Shaping a two-helix minibinder for a glyoxalase-family protein

The target is a glyoxalase/fosfomycin resistance/dioxygenase domain-containing protein from Candidatus Pelagibacterales, and the sequence used here may be one domain of it. The binding site takes in a strand running from K29 to D34, a loop from R43 to D46 that is mostly acidic, and a nearby helix bearing A16 and D20.

Target sequence: MKGFVMIGTNDLESSAKFYDKLLDIIGLKAIYSDNKRIGYAHRDEDDVEFYVTKPANGDVATCGNGTQVSFSTDSREKVNNFHKVGMDIGGKNEGLPGIRPSGGDVYYAYVRDLDGNKICAYTNSEI

The binder has 64 residues and meets this site with two helices.

Starting design: GVTEADVARAQLERRALLEAIRAIKEEAKKLSPEERRRILEVLDEARDAMNKRLGEVLRRYRSQ

This is the structural model for those sequences.
């Protein structure tokens, strides 16, 4: 993505622990942090592509109905592990790893984070 | 504790390391496949160690 996505949290430290573990599965590392937000980039990339933040207006974070953040991966194994780790660390299932009828051969998994944000990992790879 | 300046320095060190790694990988194309593989493993380890170290710096800075 030529840019970044930002999602809200009501507990920055809990979200940091969650995303540090979850995004590691797909090669993203925390490379920015302050008392308000944490930014993640691919292990080989200089710039943040994904932030988790306390809302700027100070109000309760909400996840927006119809919103999803999707991360491309290079294998079905990483998609499976993304979902498994997501469940193990307190996320909620939103869609088991697999192919969807309308998605062709693309392989997806979906997790709700600790604030209810919908997070997807997917791959175009058959393996 | 970890200061804002400590975080900024660690971030700059990571950026510099990634730039150096990219340059070394380009030069490694001139080596035999076996030599290139060994160098790439060392570079991956260096990148991973730097990312881990930055992660630790960030966690300390974020914590009270």
């Amino acid at each position: 993505m030529k840019g970044f996505v930002m999602i809200g949290t009501n507990d920055l430290e809990s979200s940091a622990k969650f995303y540090d573990k979850l995004l590691d599965i797909i090669g993203l590392k925390a490379i920015y942090s302050d008392n308000k937000r944490i930014g993640y980039a691919h292990r080989d990339e200089d710039d943040v592509e994904f932030y988790v933040t306390k809302p700027a207006n100070g109000d309760v974070a909400t996840c927006g109905n119809g919103t999803q953040v999707s991360f491309s991966t290079d294998s079905r194994e990483k998609v499976n592990n993304f979902h498994k780790v997501g469940m193990d660390i307190g996320g909620k299932n939103e869609g088991l790893p697999g192919i969807r009828p309308s998605g062709g051969d693309v392989y997806y998994a979906y997790v709700r984070d600790l604030d209810g944000n919908k997070i997807c990992a997917y791959t175009n790879s058959e393996i | 504790g970890v200061t804002e300046a400590d975080v900024a320095r660690a971030q700059l060190e990571r950026r510099a390391l990634l730039e150096a790694i990219r340059a070394i990988k380009e030069e490694a194309k001139k080596l035999s496949p076996e030599e290139r593989r060994r160098i790439l493993e060392v570079l991956d380890e260096a990148r991973d160690a730097m990312n881990k170290r930055l992660g630790e710096v960030l966690r300390r800075y974020r914590s009270q």

All structures and binding changes described here come from computer predictions, not lab measurements. Each variant is built on the current lead and compared with it, and substitutions always refer to the binder.

1. What does R14Y do to the first helix's hold on the target? The binder's R14 lies against target I31 and hydrogen-bonds to the backbone of H42, R43 and E45. The variant scores far below the starting design, and the model cannot place it with confidence. Arginine can donate hydrogen bonds to several backbone carbonyls at once, which tyrosine's single hydroxyl probably cannot match.

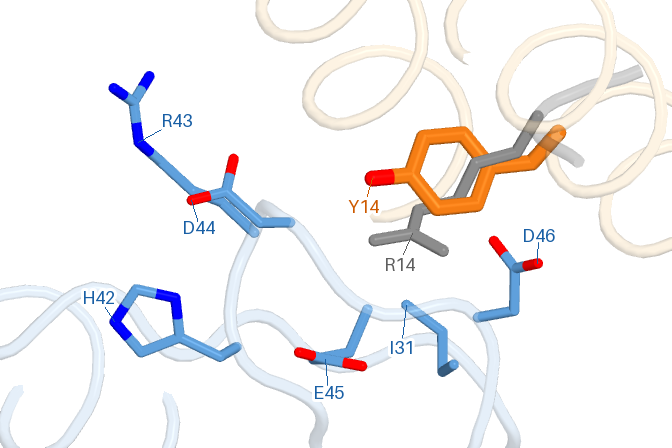
R14Y is shown near target I31 and the H42 to D46 stretch, with the old side chain in gray, the new one in orange and target residues in blue. Each close-up shows one of several predicted models, with close polar atoms joined by dashes; the text counts only contacts that most of the models share.

2. How does R59P fare in the second helix? The binder's R59 forms a salt bridge with target D20. This substitution is predicted to diminish binding sharply, and no reliable complex emerges. Proline removes the charge and also lacks the backbone NH that a helix needs, so the cause could be the lost bridge, a distorted helix or both.

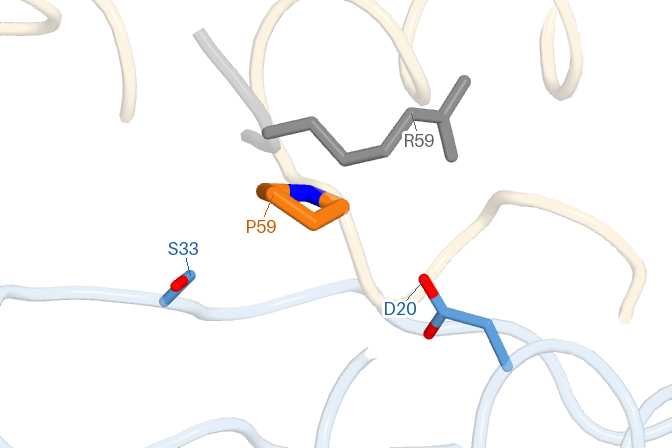
R59P is overlaid on the earlier design's pose, near target D20 and S33.

3. What happens when two arginines become lysines in R15K/R47K? The binder's R15 rests on target D46 and pairs with D46 and D47, while its R47 contacts R43, a like charge, and bridges to D44. The score is essentially unchanged, and the starting design stays in the lead. K15 only grazes D46, but K47 keeps the bridge to target D44, and the binder's own D44 and D48 now pair with target R43. Those new pairs may offset the losses at position 15.

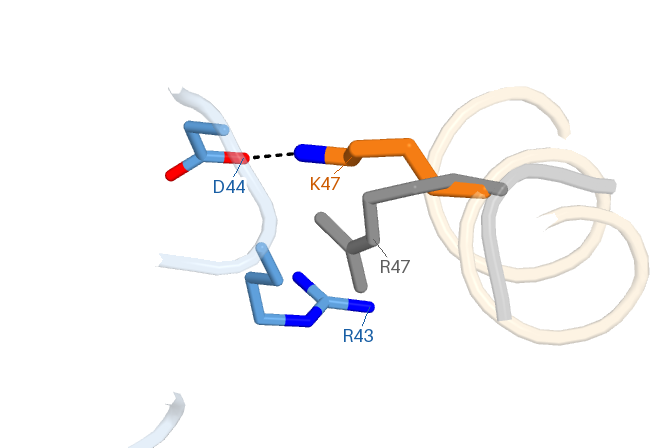
R47K is shown beside target R43 and D44.

4. What is the effect of L54K/L58F along the target's strand? The binder's L54 sits on target I31, and its L58 spans A30 through S33. The pair scores far below the current lead, with no dependable binding mode. A charge beside nonpolar I31 could be costly, as could a rigid ring in leucine's place, but this variant cannot separate the two.

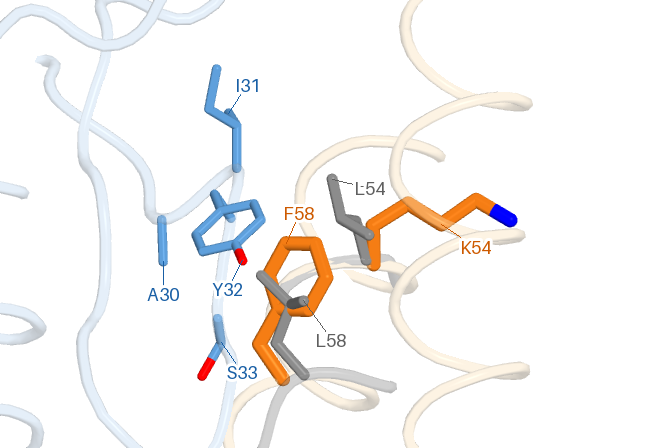
L54K and L58F are shown along target A30, I31, Y32 and S33.

5. How does the end of the second helix respond to L58K/R62E? Binder L58 covers the strand, while R62 pairs with target E13, hydrogen-bonds to S33 and leans on I38. Predicted binding drops steeply, and the binder's placement becomes uncertain. Lysine brings charge into a leucine's packing site, and glutamate would face an acidic former partner, so either could be responsible.

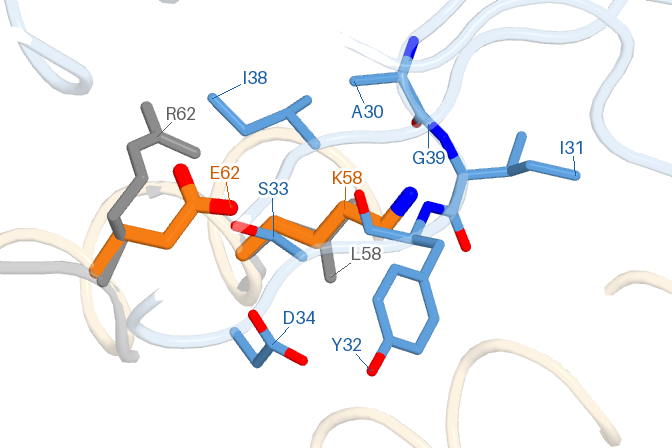
L58K and R62E are overlaid on the earlier design's pose, near target A30 to D34 and I38.

6. What comes of L18M/R62A? The binder's L18 rests against target D44, and its R62 reaches E13, S33 and I38. This variant lands far below the current lead and has no trustworthy docked structure. Methionine is usually a mild replacement for leucine, whereas alanine gives up both charge and reach. That makes R62A the likelier cause, though the pairing leaves it unproven.

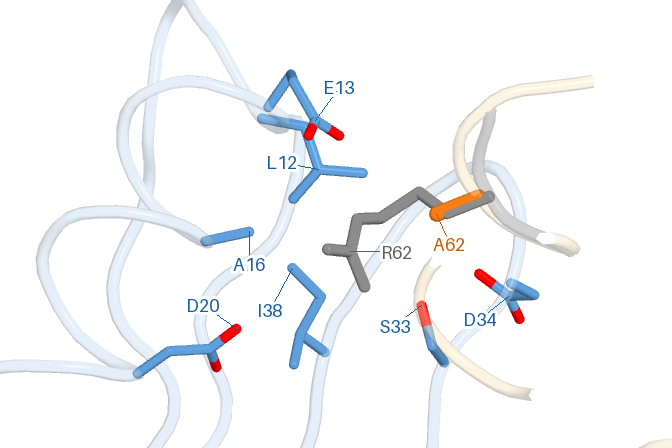
R62A is overlaid on the earlier design's pose, with target E13, A16, D20, S33 and I38 among its neighbors.

7. What does R62V do on its own? It replaces the same arginine, which contacts target E13, S33 and I38. The substitution is predicted to diminish binding greatly, again without a credible pose. This time position 62 is isolated, and the results with glutamate, alanine and valine together suggest a need for a long, positive side chain.

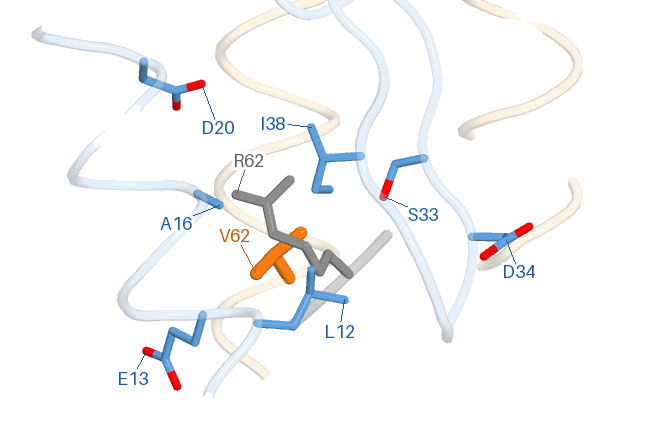
R62V is shown near target E13, A16, D20, S33 and I38.

8. Does A10S matter? The binder's A10, in the first helix, has no consistent contact with the target. The variant scores above the starting design and becomes the current lead. S10 makes no regular contact either, so the interface does not explain the gain.

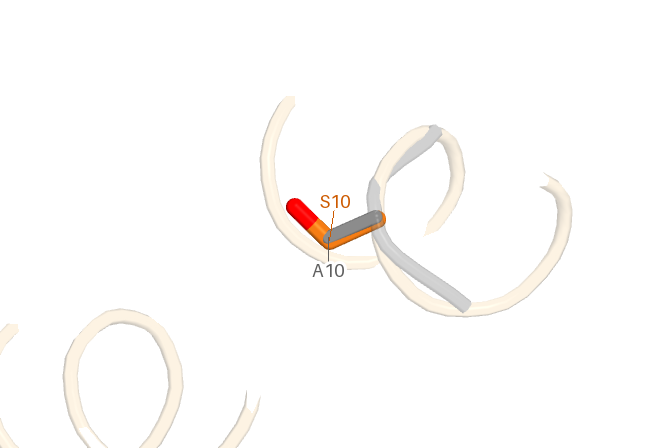
A10S is shown with no target residue close enough to be drawn.

9. How does L54H compare with the new lead? The leucine it replaces packs against target I31. The variant scores below the current lead and is set aside. H54 stays on I31 and adds a hydrogen bond to its backbone, and binder R62 picks up a contact with A16. However, the binder loses three polar links: R14 to the target's H42 backbone, R15 to D46 and R62 to S33. These losses may outweigh the new bond in this setting.

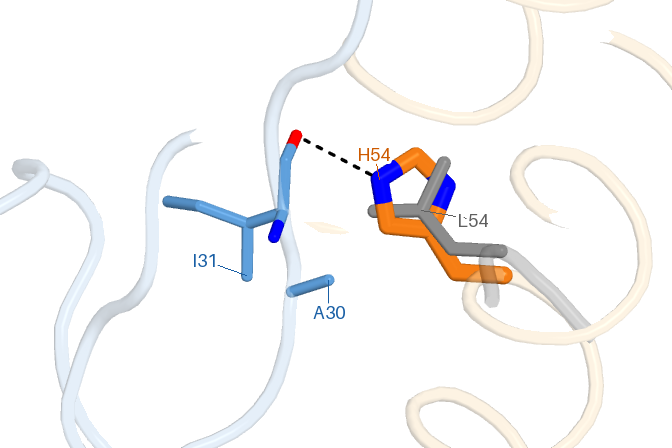
L54H is shown beside target A30 and I31.

10. What follows from Q11V/R14T? Binder Q11 hydrogen-bonds to the backbone of target I31, while R14 touches I31 and ties into the backbone around R43. The result is a large fall in predicted binding, with no settled pose. Valine's side chain cannot hydrogen-bond, and threonine is probably too short to replace arginine's bonds. The outcome fits the sensitivity of position 14, although Q11V may contribute.

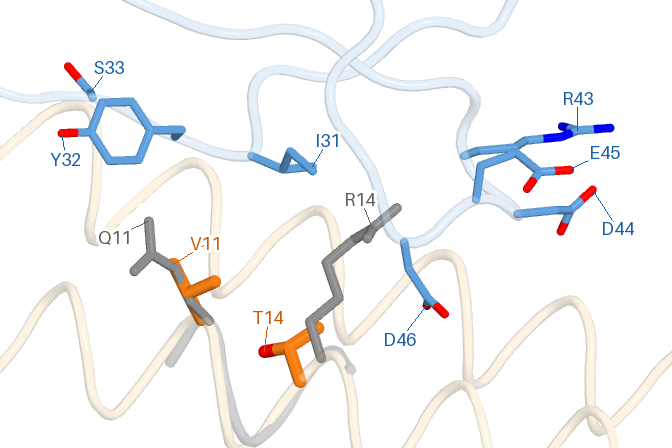
Q11V and R14T are overlaid on the earlier design's pose, near target I31 to S33 and R43 to D46.

11. What about V7I/Q11R in the same helix? The binder's V7 makes no lasting target contact, and its Q11 bonds to the I31 backbone. Together the substitutions are predicted to boost binding, and both join A10S in the current lead. I7 reaches target S33, while R11 lies on I31 and grips D46 through a salt bridge and a backbone hydrogen bond. Binder Y61 also engages S33 and the N35 backbone, and R62 touches A16. The binder gives up its R15 bridge to D47, its R22 bridge to D46 and its R62 bond to S33. Extra nonpolar reach and a positive charge beside the acidic loop both plausibly help, but neither substitution is tested alone.

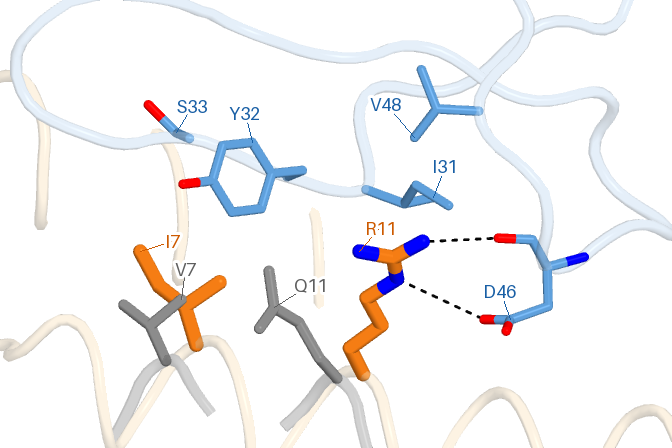
V7I and Q11R are shown near target I31, Y32, S33, D46 and V48.

12. How does the first helix take R15P? The binder's R15 lies against target D46 and forms a salt bridge with it. The variant scores far below the current lead and cannot be docked convincingly. Since the earlier variant containing K15 holds its score with little contact here, damage to the helix seems a better explanation than the missing bridge alone.

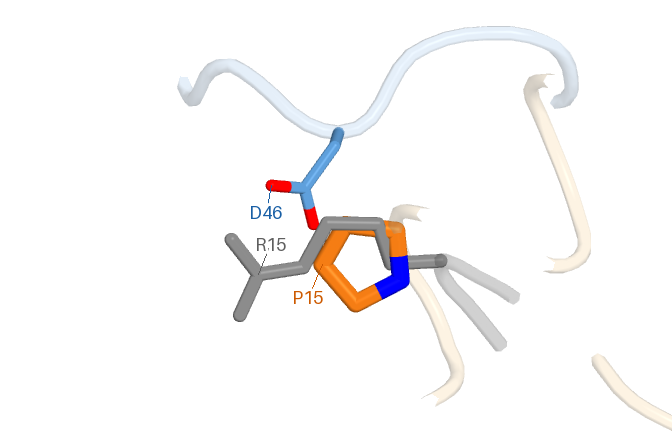
R15P is overlaid on the earlier design's pose, beside target D46.

13. What does L58F/Y61K change? In the current lead, L58 packs against target A30 and I31, while Y61 covers S33 and D34 and hydrogen-bonds to the N35 backbone. The pair is predicted to diminish binding severely. F58 spreads across A30 to S33, but K61 has no stable contact. The first helix's contacts shift too: I7 leaves S33, R11 trades its bond to the D46 backbone for one to I31, and R22 regains its bridge to D46. Losing the tyrosine is a plausible cause, but F58 appears in two poor variants and may share the blame.

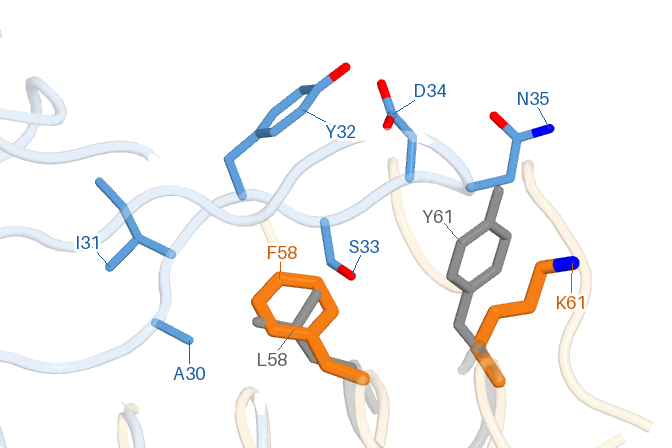
L58F and Y61K are shown along target A30 to N35.

14. Where does L18A/L58Y land? Binder L18 now rests on target D44 and E45, and L58 on A30 and I31. It ends up far below the current lead, with the complex left unresolved. Alanine probably leaves a gap against the loop, while tyrosine may crowd the strand, and their effects cannot be told apart.

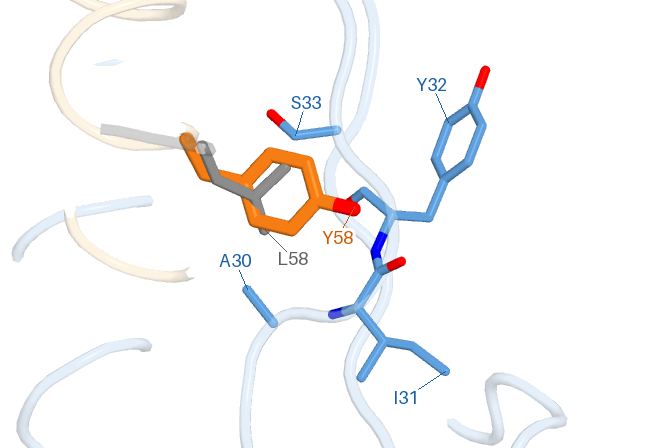
L58Y is shown beside target A30, I31, Y32 and S33.

15. What difference does the charge in N51D make? The binder's N51 touches target K29 and hydrogen-bonds to the backbone of R43. The variant scores below the current lead. D51 keeps the K29 contact, and both it and binder D48 form salt bridges with R43, but the backbone bond is gone. Asparagine can donate a hydrogen bond where aspartate cannot, and that bond may be worth more than the added charge pairs.

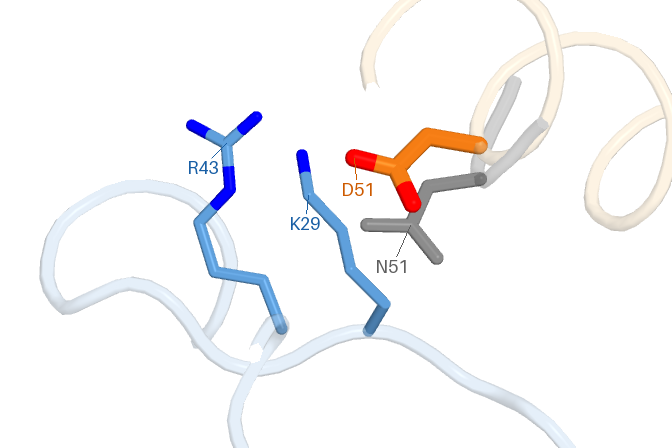
N51D is shown near target K29 and R43.

16. How does R22K/L54H perform? Binder R22 hydrogen-bonds to the backbone of target D44, and L54 sits on I31. This variant scores above the current lead and takes its place. K22 forms a salt bridge with E45, and H54 again packs against I31 while bonding to its backbone. Binder R62 loses its bridge to E13, but R14 and R15 keep the links they lost with L54H earlier. Histidine's value may therefore depend on its surroundings, which now include I7, R11 and K22, or the gain may come mainly from K22.

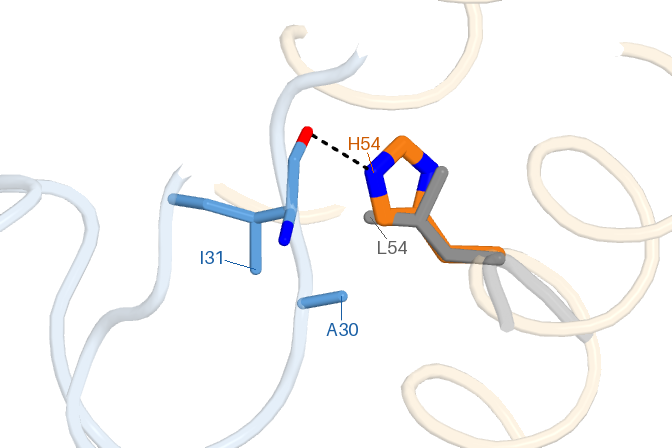
L54H is shown next to target A30 and I31.

17. What is the outcome of R14D/R47Q? The binder's R14 contacts target I31 and the backbone of H42, R43 and E45, while its R47 lies against R43 and bridges to D44. The combination is predicted to diminish binding drastically, leaving no convincing arrangement. It removes two positive charges from an acidic loop and adds a negative one. Repulsion and lost hydrogen bonds are likely causes, though neither substitution is isolated.

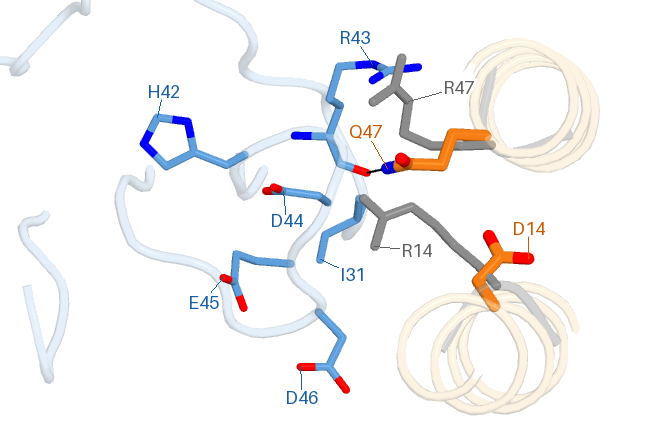
R14D and R47Q are shown near target I31 and H42 to D46.

18. How does R14S/L18Q compare? Binder R14 bonds to the target's backbone at H42, R43 and E45, and L18 lies against D44 and E45. The variant scores far below the current lead, and its position on the target is unclear. Serine probably cannot reach arginine's partners, and glutamine may pack less well than leucine. The result agrees with the other replacements at position 14.

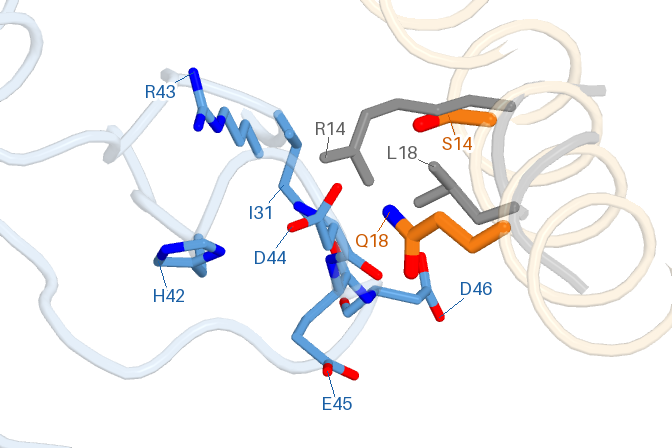
R14S and L18Q are overlaid on the earlier design's pose, near target I31 and H42 to D46.

The best design overall comes from variant 16 and carries V7I/A10S/Q11R/R22K/L54H. It scores far above the starting design, and its interface is predicted with confidence.

Final design: GVTEADIARSRLERRALLEAIKAIKEEAKKLSPEERRRILEVLDEARDAMNKRHGEVLRRYRSQ

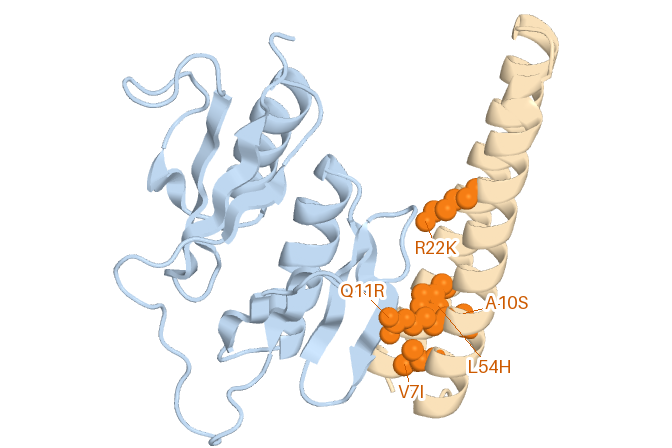
The final complex shows the target in pale blue and the binder in pale orange, with side chains that differ from the start as orange spheres.

For this target, the predictions favor a binder that offers positive side chains to the acidic loop. Arginine at binder position 14 has the strongest support, since it bonds to three backbone positions and every variant replacing it scores far lower. Binder R11 and R15 engage target D46, K22 pairs with E45, and R47 pairs with D44, while L18 packs against the loop. Lysines at 15 and 47 appear tolerable together. At 51, asparagine's bond to the target's R43 backbone is preferred over aspartate's charge.

Along the target's strand, the predictions favor close packing combined with backbone hydrogen bonds. Binder I7 meets S33, L58 covers A30 and I31, and Y61 spans S33 to N35. H54 suits target I31 in the final combination, though it scores below leucine in an earlier one. Binder R62 appears to need its length and charge, ending up against target A16 and I38 and paired with D20. Serine is favored at binder position 10 for no visible reason.

The changes to avoid are prolines within the helices and short or acidic replacements for the binder's R14 and R62. Rings or lysine at 58, and replacements for L18 or Y61, also look risky, although that evidence comes only from paired substitutions.